Side-chain choices for a nanobody against a Lactobacillaceae plasmid stabilization system protein

Target, the plasmid stabilization system protein: MYEIRYSASFQRSLEKIISDWQLKLNLSTETIKRFVSSIYQSMEDLKRYPYLATDVAAIYGFNQPTYRVVIGSSYAFFYRVNEDKNRIEIGSLFNTNQMKVSF

Starting binder, a nanobody (VHH): QWQLVESGGGLVQAGGSLRLSCTASGFTSGVFNIGWYRQTAGNEREWVAFILFGVLTVYADSVEGRFTISRDNAKNTVYLQMNSLKPEDTAVYYCAADVLDPGEDLLTRYWGQGTPVTVSS

This is the structural model for those sequences.
Amino acid sequence: MYEIRYSASFQRSLEKIISDWQLKLNLSTETIKRFVSSIYQSMEDLKRYPYLATDVAAIYGFNQPTYRVVIGSSYAFFYRVNEDKNRIEIGSLFNTNQMKVSF
Amino acid sequence: QWQLVESGGGLVQAGGSLRLSCTASGFTSGVFNIGWYRQTAGNEREWVAFILFGVLTVYADSVEGRFTISRDNAKNTVYLQMNSLKPEDTAVYYCAADVLDPGEDLLTRYWGQGTPVTVSS
């Protein structure tokens, strides 16, 4: 089983998205909690099946294999598999309308 | 050095309640996320509940509505209130904290020693 490791970019992008939802869109706490819970559940599922997602490195211009998990209708996060350290490294969380996104 | 110290585990009858505590100390960097995993014999640790950014609580589907995570910042302590306990909640419960160590771009997860919980029928 792979270990999940979060990047600071993931944590800060998640914070930004939640802050925007609370302040700009006035979404309910319950809706935000369900979204965040679905993200964390998806990460637990990756431990068993890390390669079910498609390598999107060419689409986003990355120089190493990089995968994308879609959450809800509009968001996604990147991840990479570090086989040498037996871990899954979680990158930024972003709106899928963006095509210039760093890891 | 850093410590995560759990307490509050024990034996309880089904339908009962238990409150776990985790006290964090000695971390020089801020703790981004803190919460609880649990592990049954022969299985991997599974996520239970976390506090993100010190404010947002999230729960695994299996415990939603029965467990509540909360924080006392004055004591640097996180609590897991476990209500309506079932025999399948029997596990060793681990406190976990995500910390960005200086010079790193990945968070490191630190683990407590674990506190056993047994729910009898």
């Amino acid at each position: 089983m792979y270990e999940i490791r979060y990047s600071a970019s993931f944590q800060r992008s998640l914070e930004k998205i939640i802050s925007d939802w609370q302040l700009k869109l006035n979404l309910s706490t319950e809706t935000i909690k369900r979204f965040v819970s679905s993200i964390y559940q998806s990460m637990e599922d990756l431990k068993r099946y890390p390669y079910l997602a498609t390598d999107v490195a060419a689409i986003y211009g990355f120089n190493q294999p990089t995968y994308r998990v879609v959450i809800g209708s509009s968001y996604a996060f990147f991840y990479r598999v570090n086989e040498d350290k037996n871990r899954i490294e979680i990158g930024s969380l972003f709106n899928t309308n963006q095509m210039k996104v760093s890891f | 050095q850093w410590q995560l110290v759990e307490s509050g585990g024990g034996l309880v009858q089904a339908g009962g309640s238990l409150r776990l505590s985790c006290t964090a100390s000695g971390f020089t960097s801020g703790v981004f996320n803190i919460g609880w995993y649990r592990q049954t014999a022969g299985n991997e640790r599974e996520w239970v509940a976390f506090i993100l950014f010190g404010v947002l609580t999230v729960y695994a589907d299996s415990v939603e509505g029965r467990f509540t995570i909360s924080r006392d910042n004055a004591k640097n302590t996180v609590y897991l209130q476990m209500n309506s306990l079932k025999p399948e909640d029997t596990a060793v419960y681990y406190c976990a904290a995500d910390v960005l160590d200086p010079g790193e771009d990945l968070l490191t997860r630190y683990w407590g020693q674990g506190t056993p919980v047994t729910v009898s029928s």

The site on the target spans a strand around Tyr6, a helix carrying Gln11, Leu14 and Glu15, and another helix carrying Lys33, Val36 and Tyr40. Numbering runs sequentially along each chain and follows no antibody scheme. Every structure and binding verdict here is computed, not measured.

Each step edits the parent, the best design so far, and its edits carry forward only if the variant ranks higher. Edited residues always belong to the binder.

1. Is the variant with Asn33 to Asp, Val58 to Asn and Arg109 to Gly better, worse or tied? Result: Predicted to be far worse. In the parent, Val58 in CDR2 rests against target Val36, while the other two residues only graze the target. The variant cannot be placed reliably. A polar amide may suit that greasy contact poorly, but the two charge changes could also be responsible.

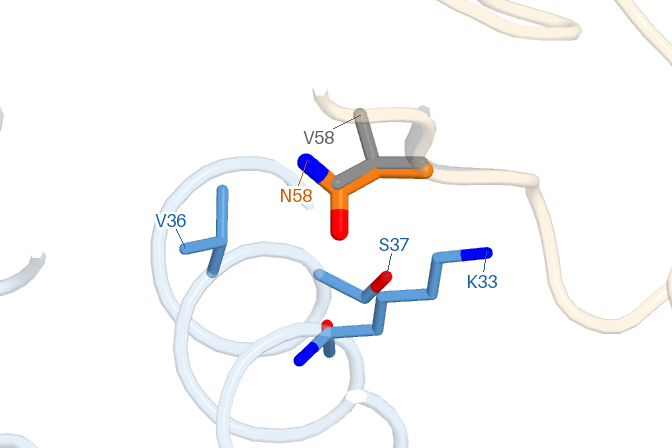
Val58 to Asn, overlaid on the parent's pose, with the old side chain gray, the new one orange and target Lys33, Val36 and Ser37 blue. Only one of the repeated predictions is pictured each time, with dashes for its possible hydrogen bonds; the text follows the consensus of the predictions, so the two can differ.

2. How do Leu56 to Phe, Leu106 to Asp and Arg109 to Asp change binding? Result: They sharply erode predicted binding. The parent's Leu56 lies against target Ile32, Lys33 and Val36, and its Leu106 against target Ser7 and Glu89. No dependable complex emerges, so repulsion between the new Asp106 and target Glu89 is only a plausible contributor.

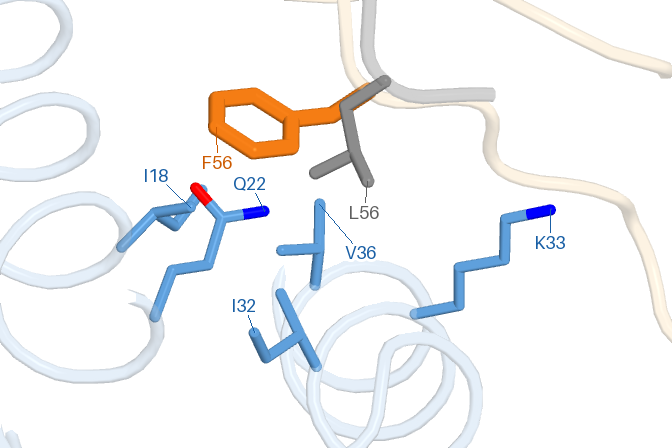
Leu56 to Phe, overlaid on the parent's pose, near target Ile32, Lys33 and Val36.

3. Is the variant with Leu56 to Phe, Thr57 to Ile and Leu107 to Val worth pursuing? Result: No, it is expected to bind far worse. Its placement is uncertain. Isoleucine lacks the hydroxyl of Thr57, a residue that hydrogen-bonds to target Lys33, and valine may fall short of target Tyr6 and Gln11, which Leu107 reaches. Crowding at position 56 is another possibility.

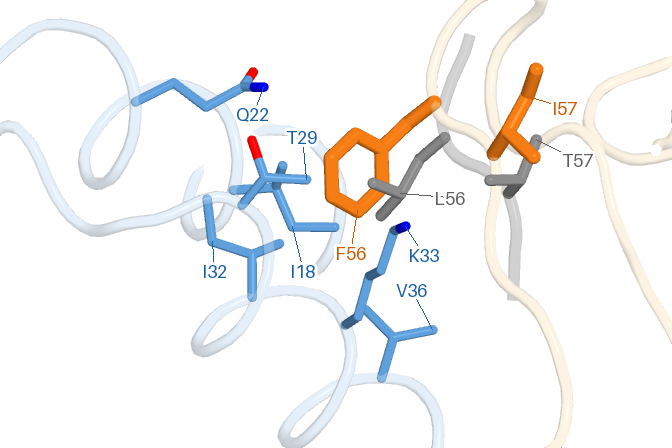
Leu56 to Phe and Thr57 to Ile, near target Ile32, Lys33 and Val36.

4. Better, worse or tie: Leu56 to Phe, Val58 to Ser, Leu106 to Asp and Arg109 to Ile? Result: Far worse, by prediction. Three hydrophobic residues that touch the target change together, and no credible binding arrangement remains. Phe56 recurs in steps 2 to 4, which makes it suspect, but it never appears alone.

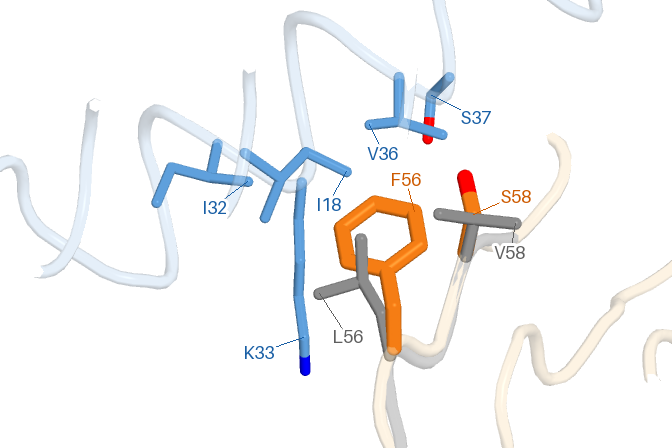
Leu56 to Phe and Val58 to Ser, overlaid on the parent's pose, near target Ile32, Val36 and Ser37.

5. What do Phe32 to Trp, Leu52 to Trp and Leu107 to Phe do to binding? Result: They greatly boost predicted binding. Where Leu52 meets only target Tyr40, Trp52 also reaches Tyr6, Phe10 and Leu14. Phe107 keeps the backbone hydrogen bonds to target Arg5 and Tyr6 and adds contact with Ser7. Position 32 gives up target Gln11 and has no stable partner. Broader coverage of hydrophobic surface probably helps, though no single edit can take the credit. All three carry forward.

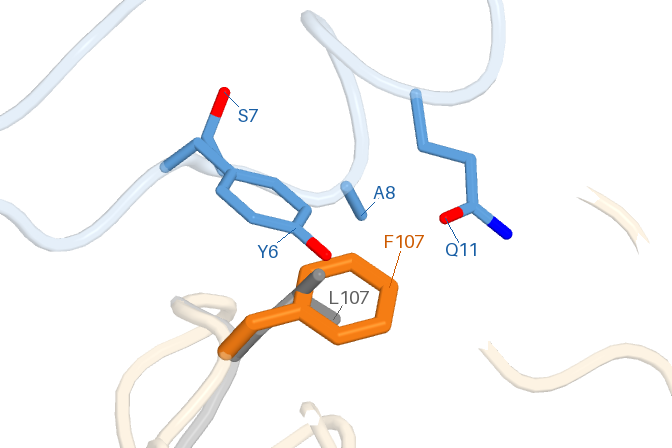
Leu107 to Phe, beside target Tyr6, Ser7, Ala8 and Gln11.

6. Are Asn33 to Arg, Thr57 to Glu and Val58 to Ile worth pursuing together? Result: No, the variant is predicted to bind worse. Asn33 hydrogen-bonds to target Tyr6 and Gln11, whereas Arg33 just leans on Tyr6 and Tyr40. Position 58 loses target Tyr40, and Glu57 only brushes target Lys33. The binder's Trp52 contact and Asp98 hydrogen bond with target Tyr6 also go, suggesting that the long arginine disturbs its neighbours.

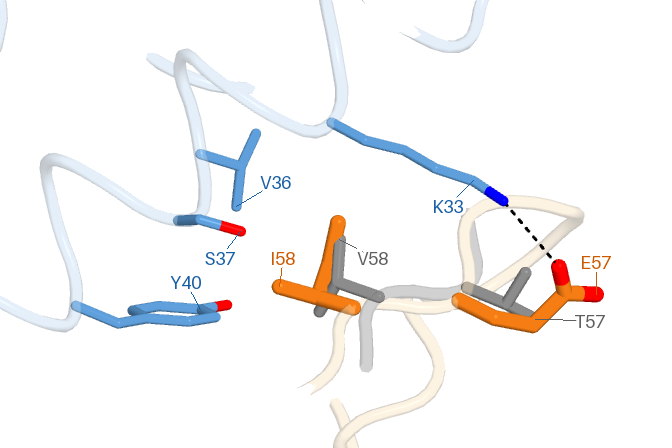
Val58 to Ile and Thr57 to Glu, near target Lys33, Val36 and Tyr40.

7. Which tag fits Asn33 to Gln, Glu104 to Tyr and Asp105 to Leu: better, worse or tie? Result: Predicted far worse. The parent's Asn33 bonds to target Tyr6 and Gln11, its Asp105 backbone pairs with target Ala8, and its Glu104 has no lasting contact. The variant has no trustworthy pose, leaving open whether the longer amide or an altered CDR3 shape is to blame.

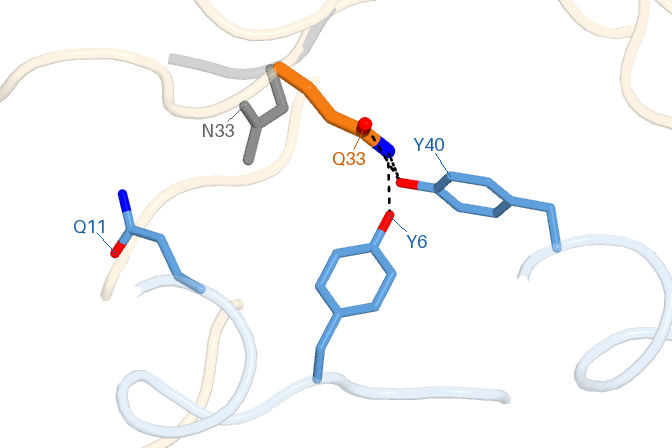
Asn33 to Gln, near target Tyr6, Gln11 and Tyr40.

8. How does binding respond to Phe53 to Tyr, Thr57 to Ile, Glu104 to Ala and Asp105 to Asn? Result: Modelled binding falls steeply. Phe53 lies along target Gln11, Leu14, Glu15 and Ile18, but Tyr53 merely skims Glu15. Binder Asn33 also loses its bond to target Gln11. Contacts at the other edited positions hold, so the added hydroxyl, costly to bury, is a reasonable suspect.

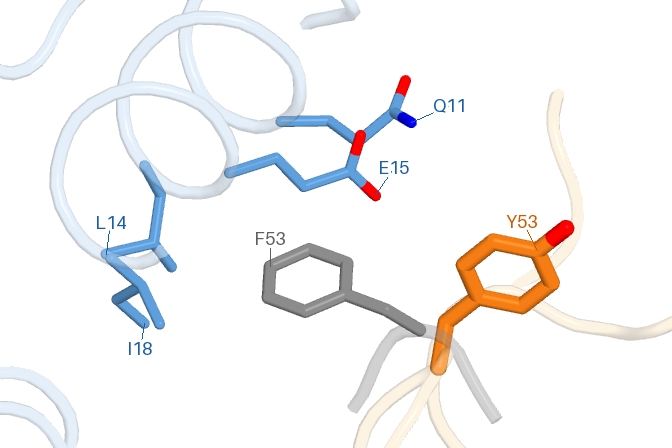
Phe53 to Tyr, with target Gln11, Leu14, Glu15 and Ile18.

9. Is Phe107 to Glu worth pursuing? Result: No, predicted binding is far weaker. Phe107 pairs its backbone with the target strand and sets its ring against target Tyr6, Ser7 and Gln11. This edit alone leaves no reliable complex, probably because it removes that packing and puts a charge in a sheltered spot.

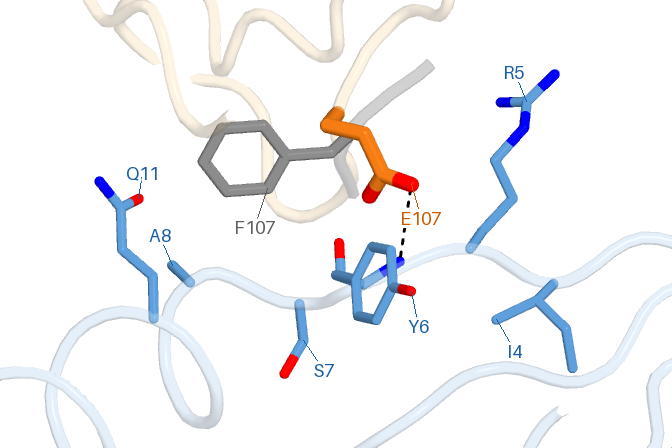
Phe107 to Glu, with target Arg5, Tyr6, Ser7 and Gln11.

10. Is Phe107 to Tyr better, worse or tied? Result: A predicted tie. The ring keeps the same partners. Tyr107 gains a hydrogen bond to target Gln11 but loses the backbone bond to Arg5, and binder Phe50 leaves target Tyr40. Either aromatic ring appears to serve, and the parent keeps Phe107.

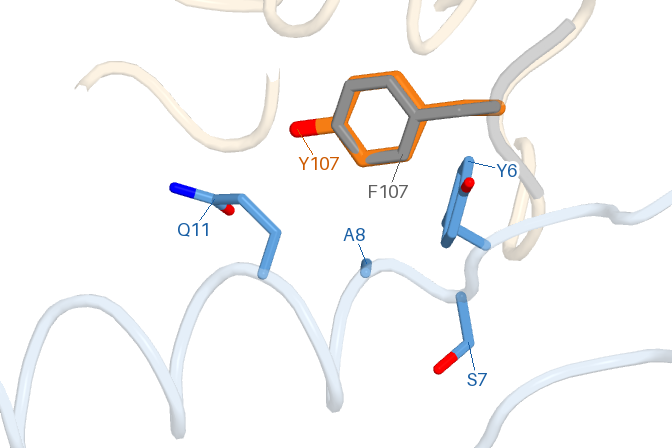
Phe107 to Tyr, beside target Tyr6, Ser7 and Gln11.

11. How do Phe50 to Val, Thr57 to Glu, Tyr59 to His and Asp98 to Glu change binding? Result: They boost predicted binding. Two marginal contacts firm up: Glu57 forms a salt bridge with target Lys33, and His59 makes a backbone hydrogen bond to target Ser37. Val50 still meets target Tyr40, and Glu98 touches target Tyr6 without the former hydrogen bond. Binder Trp32 now settles against target Tyr6, Phe10 and Gln11, while binder Asn33 loses both its bonds. The gains apparently outweigh the losses, and all four edits carry forward.

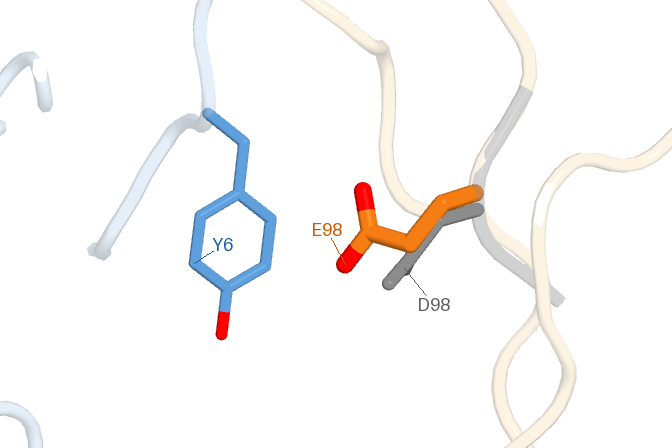
Asp98 to Glu, beside target Tyr6.

12. Is the variant with Trp32 to Ser, Glu98 to Leu, Leu106 to Tyr and Phe107 to Tyr worth pursuing? Result: No, it is expected to bind much worse. Trp32 covers target Tyr6, Phe10 and Gln11 and hydrogen-bonds to Glu15, whereas serine offers only a bond to Gln11. Leu98 retains target Tyr6, and Tyr106 spreads further along the strand. Since Tyr107 alone ties in step 10, losing the indole ring is a likelier cause.

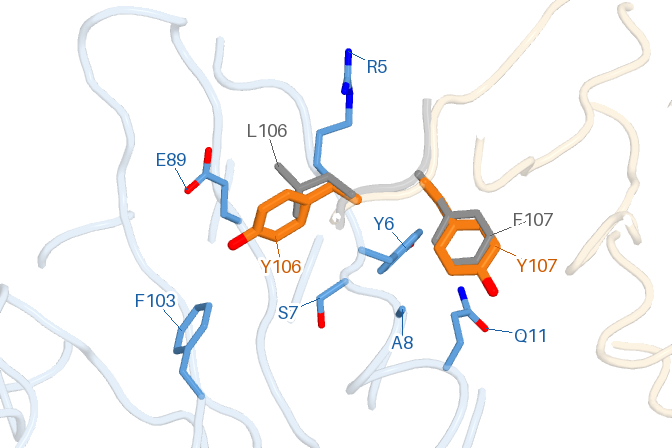
Phe107 to Tyr and Leu106 to Tyr, near target Arg5, Tyr6, Ser7 and Glu89.

13. Better, worse or tie: Trp52 to Ile, Phe53 to His and Val58 to His? Result: A tie in predicted binding. Ile52 keeps target Tyr40 but loses Leu14 and Val36. Meanwhile His53 adds target Ile18, and His58 hydrogen-bonds to the backbone of target Lys33. These changes may offset one another, and the parent stays.

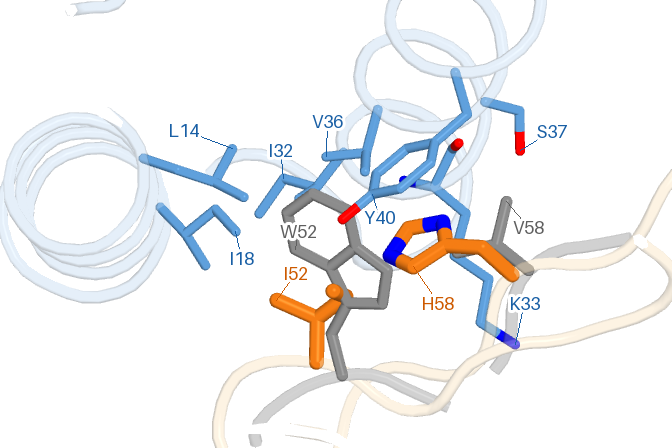
Val58 to His and Trp52 to Ile, near target Leu14, Lys33, Val36 and Tyr40.

14. What do Val50 to Leu, Glu57 to Leu, Glu98 to Asp and Leu100 to Arg do to binding? Result: They severely erode computed binding. Leu57 has a backbone bond to target Lys33 in place of the salt bridge, and binder Leu56 and Val58 lose target Lys33 and Ser37, respectively. Positions 50 and 98 keep their partners, and Arg100 sits more fully on target Ala8. A looser CDR2 grip may explain the drop.

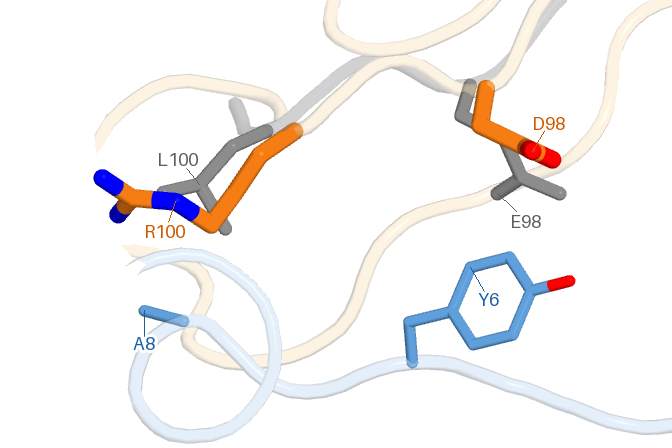
Glu98 to Asp and Leu100 to Arg, near target Tyr6 and Ala8.

15. Are Phe53 to Tyr, His59 to Arg and Phe107 to Ile worth pursuing together? Result: No, modelled binding is worse. Arg59 keeps the backbone bond to target Ser37 but brings a positive charge near target Lys33. Ile107 preserves the strand pairing yet loses target Ser7, while Tyr53 still meets target Glu15. Repulsion and reduced packing could both contribute.

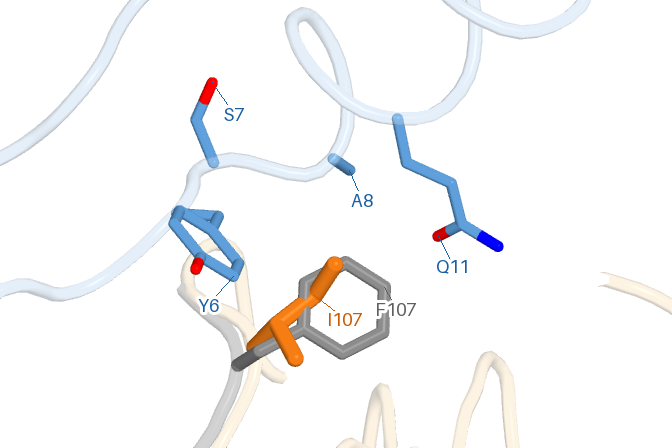
Phe107 to Ile, beside target Tyr6, Ser7 and Gln11.

16. Which tag fits Trp52 to Phe: better, worse or tie? Result: Predicted better. The smaller ring still touches target Leu14, Val36 and Tyr40, and binder Trp32 now reaches target Leu14 too. Phenylalanine may leave Trp32 more room while spanning a patch that isoleucine only partly covers. The edit carries forward.

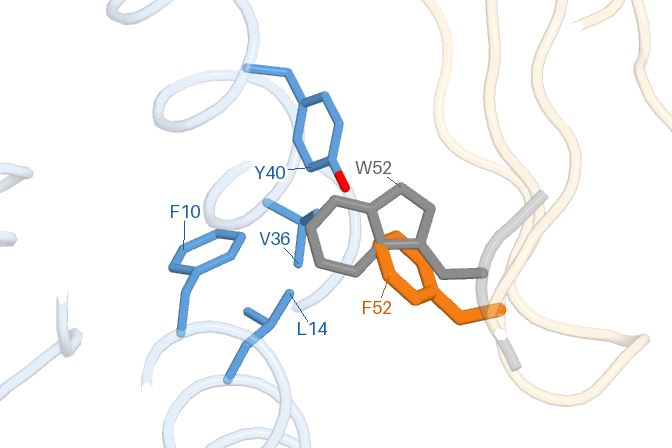
Trp52 to Phe, with target Phe10, Leu14, Val36 and Tyr40.

17. How does Trp32 to Leu change binding? Result: It greatly erodes predicted binding. Leucine keeps target Gln11 but loses Tyr6, Phe10, Leu14 and the hydrogen bond to Glu15. Backbone bonds from binder Arg45, Trp47 and Phe107 disappear as well. Hydrophobicity alone seems insufficient here, since tryptophan supplies both a broad face and a hydrogen-bond donor.

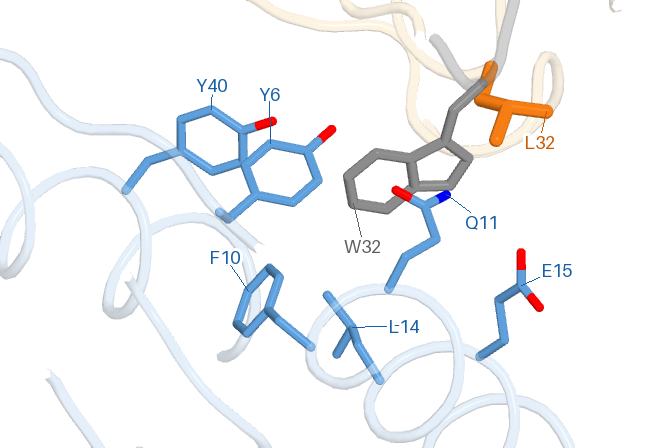
Trp32 to Leu, with target Tyr6, Phe10, Gln11, Leu14 and Glu15.

18. Is the variant with Trp32 to Thr, Phe53 to Tyr and Phe107 to Val worth pursuing? Result: No, it is predicted to bind far worse. Thr32 engages only target Gln11, and Val107 keeps its backbone bonds but rests against target Tyr6 alone. Tyr53 adds a bond to the backbone of target Gln11, apparently too little to make up for two missing rings.

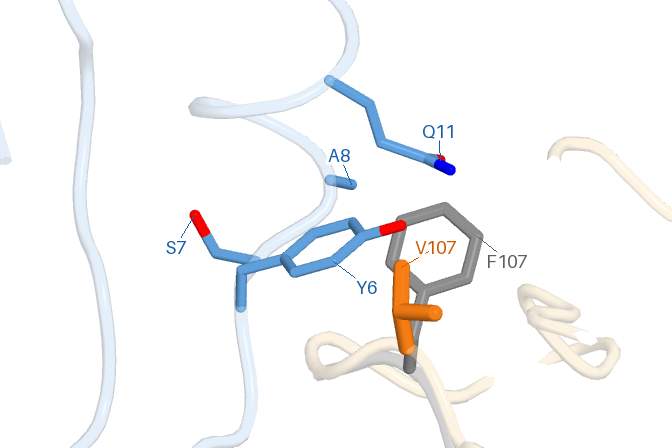
Phe107 to Val, beside target Tyr6, Ser7 and Gln11.

19. Is Thr108 to Tyr better, worse or tied? Result: Far worse, by prediction. Thr108 hardly reaches target Arg5, whereas tyrosine lies against it. Binder Glu104 gains a salt bridge with target Arg87, and binder Arg45 loses its backbone bond to target Lys47. These contacts do not explain so large a drop.

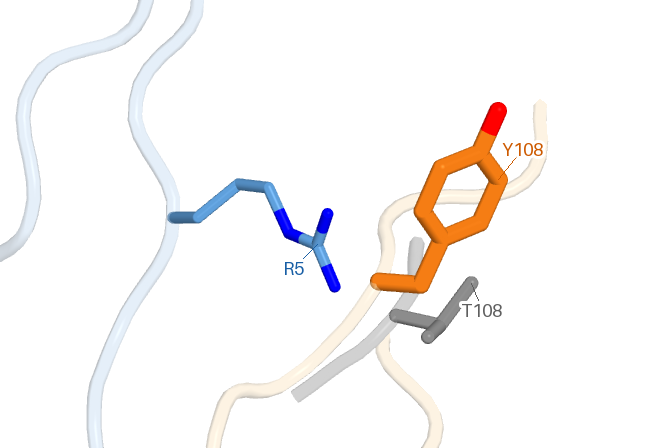
Thr108 to Tyr, beside target Arg5.

The best design is the step 16 variant, predicted to bind far better than the start. It carries Phe32 to Trp, Phe50 to Val, Leu52 to Phe, Thr57 to Glu, Tyr59 to His, Asp98 to Glu and Leu107 to Phe.

Final sequence: QWQLVESGGGLVQAGGSLRLSCTASGFTSGVWNIGWYRQTAGNEREWVAVIFFGVLEVHADSVEGRFTISRDNAKNTVYLQMNSLKPEDTAVYYCAAEVLDPGEDLFTRYWGQGTPVTVSS

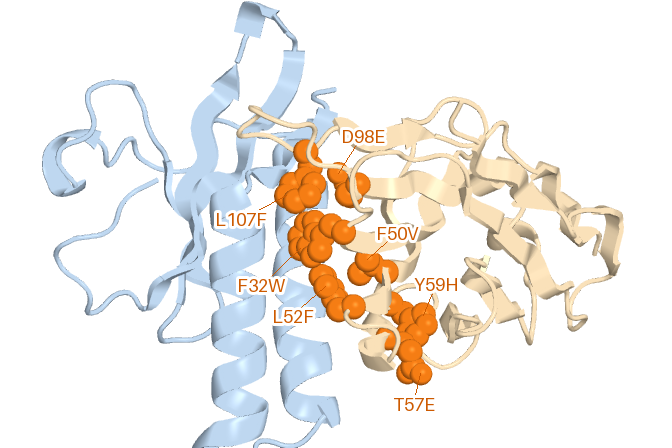
The final complex, with the target pale blue, the binder pale orange and side chains that differ from the start as orange spheres.

The predictions favor a binder that covers the target's Tyr6 strand and neighbouring helices with aromatic rings. Single edits give the firmest evidence. Position 32 prefers tryptophan to leucine, spanning target Tyr6, Phe10, Gln11 and Leu14 and bonding to Glu15. Position 52 prefers phenylalanine to the bulkier tryptophan against target Leu14, Val36 and Tyr40. Position 107 accepts phenylalanine or tyrosine, while the CDR3 backbone at 105 and 107 pairs with target Ala8 and Tyr6.

Combined edits give softer support for Glu57 opposite target Lys33, for Phe53, and for aliphatic side chains at 56, 58 and 106. The predictions disfavor small residues at 32, glutamate at 107 and tyrosine at 108. Phe56, Tyr53, Asp106 and Arg59 in the binder also deserve caution, although each is seen only alongside other edits.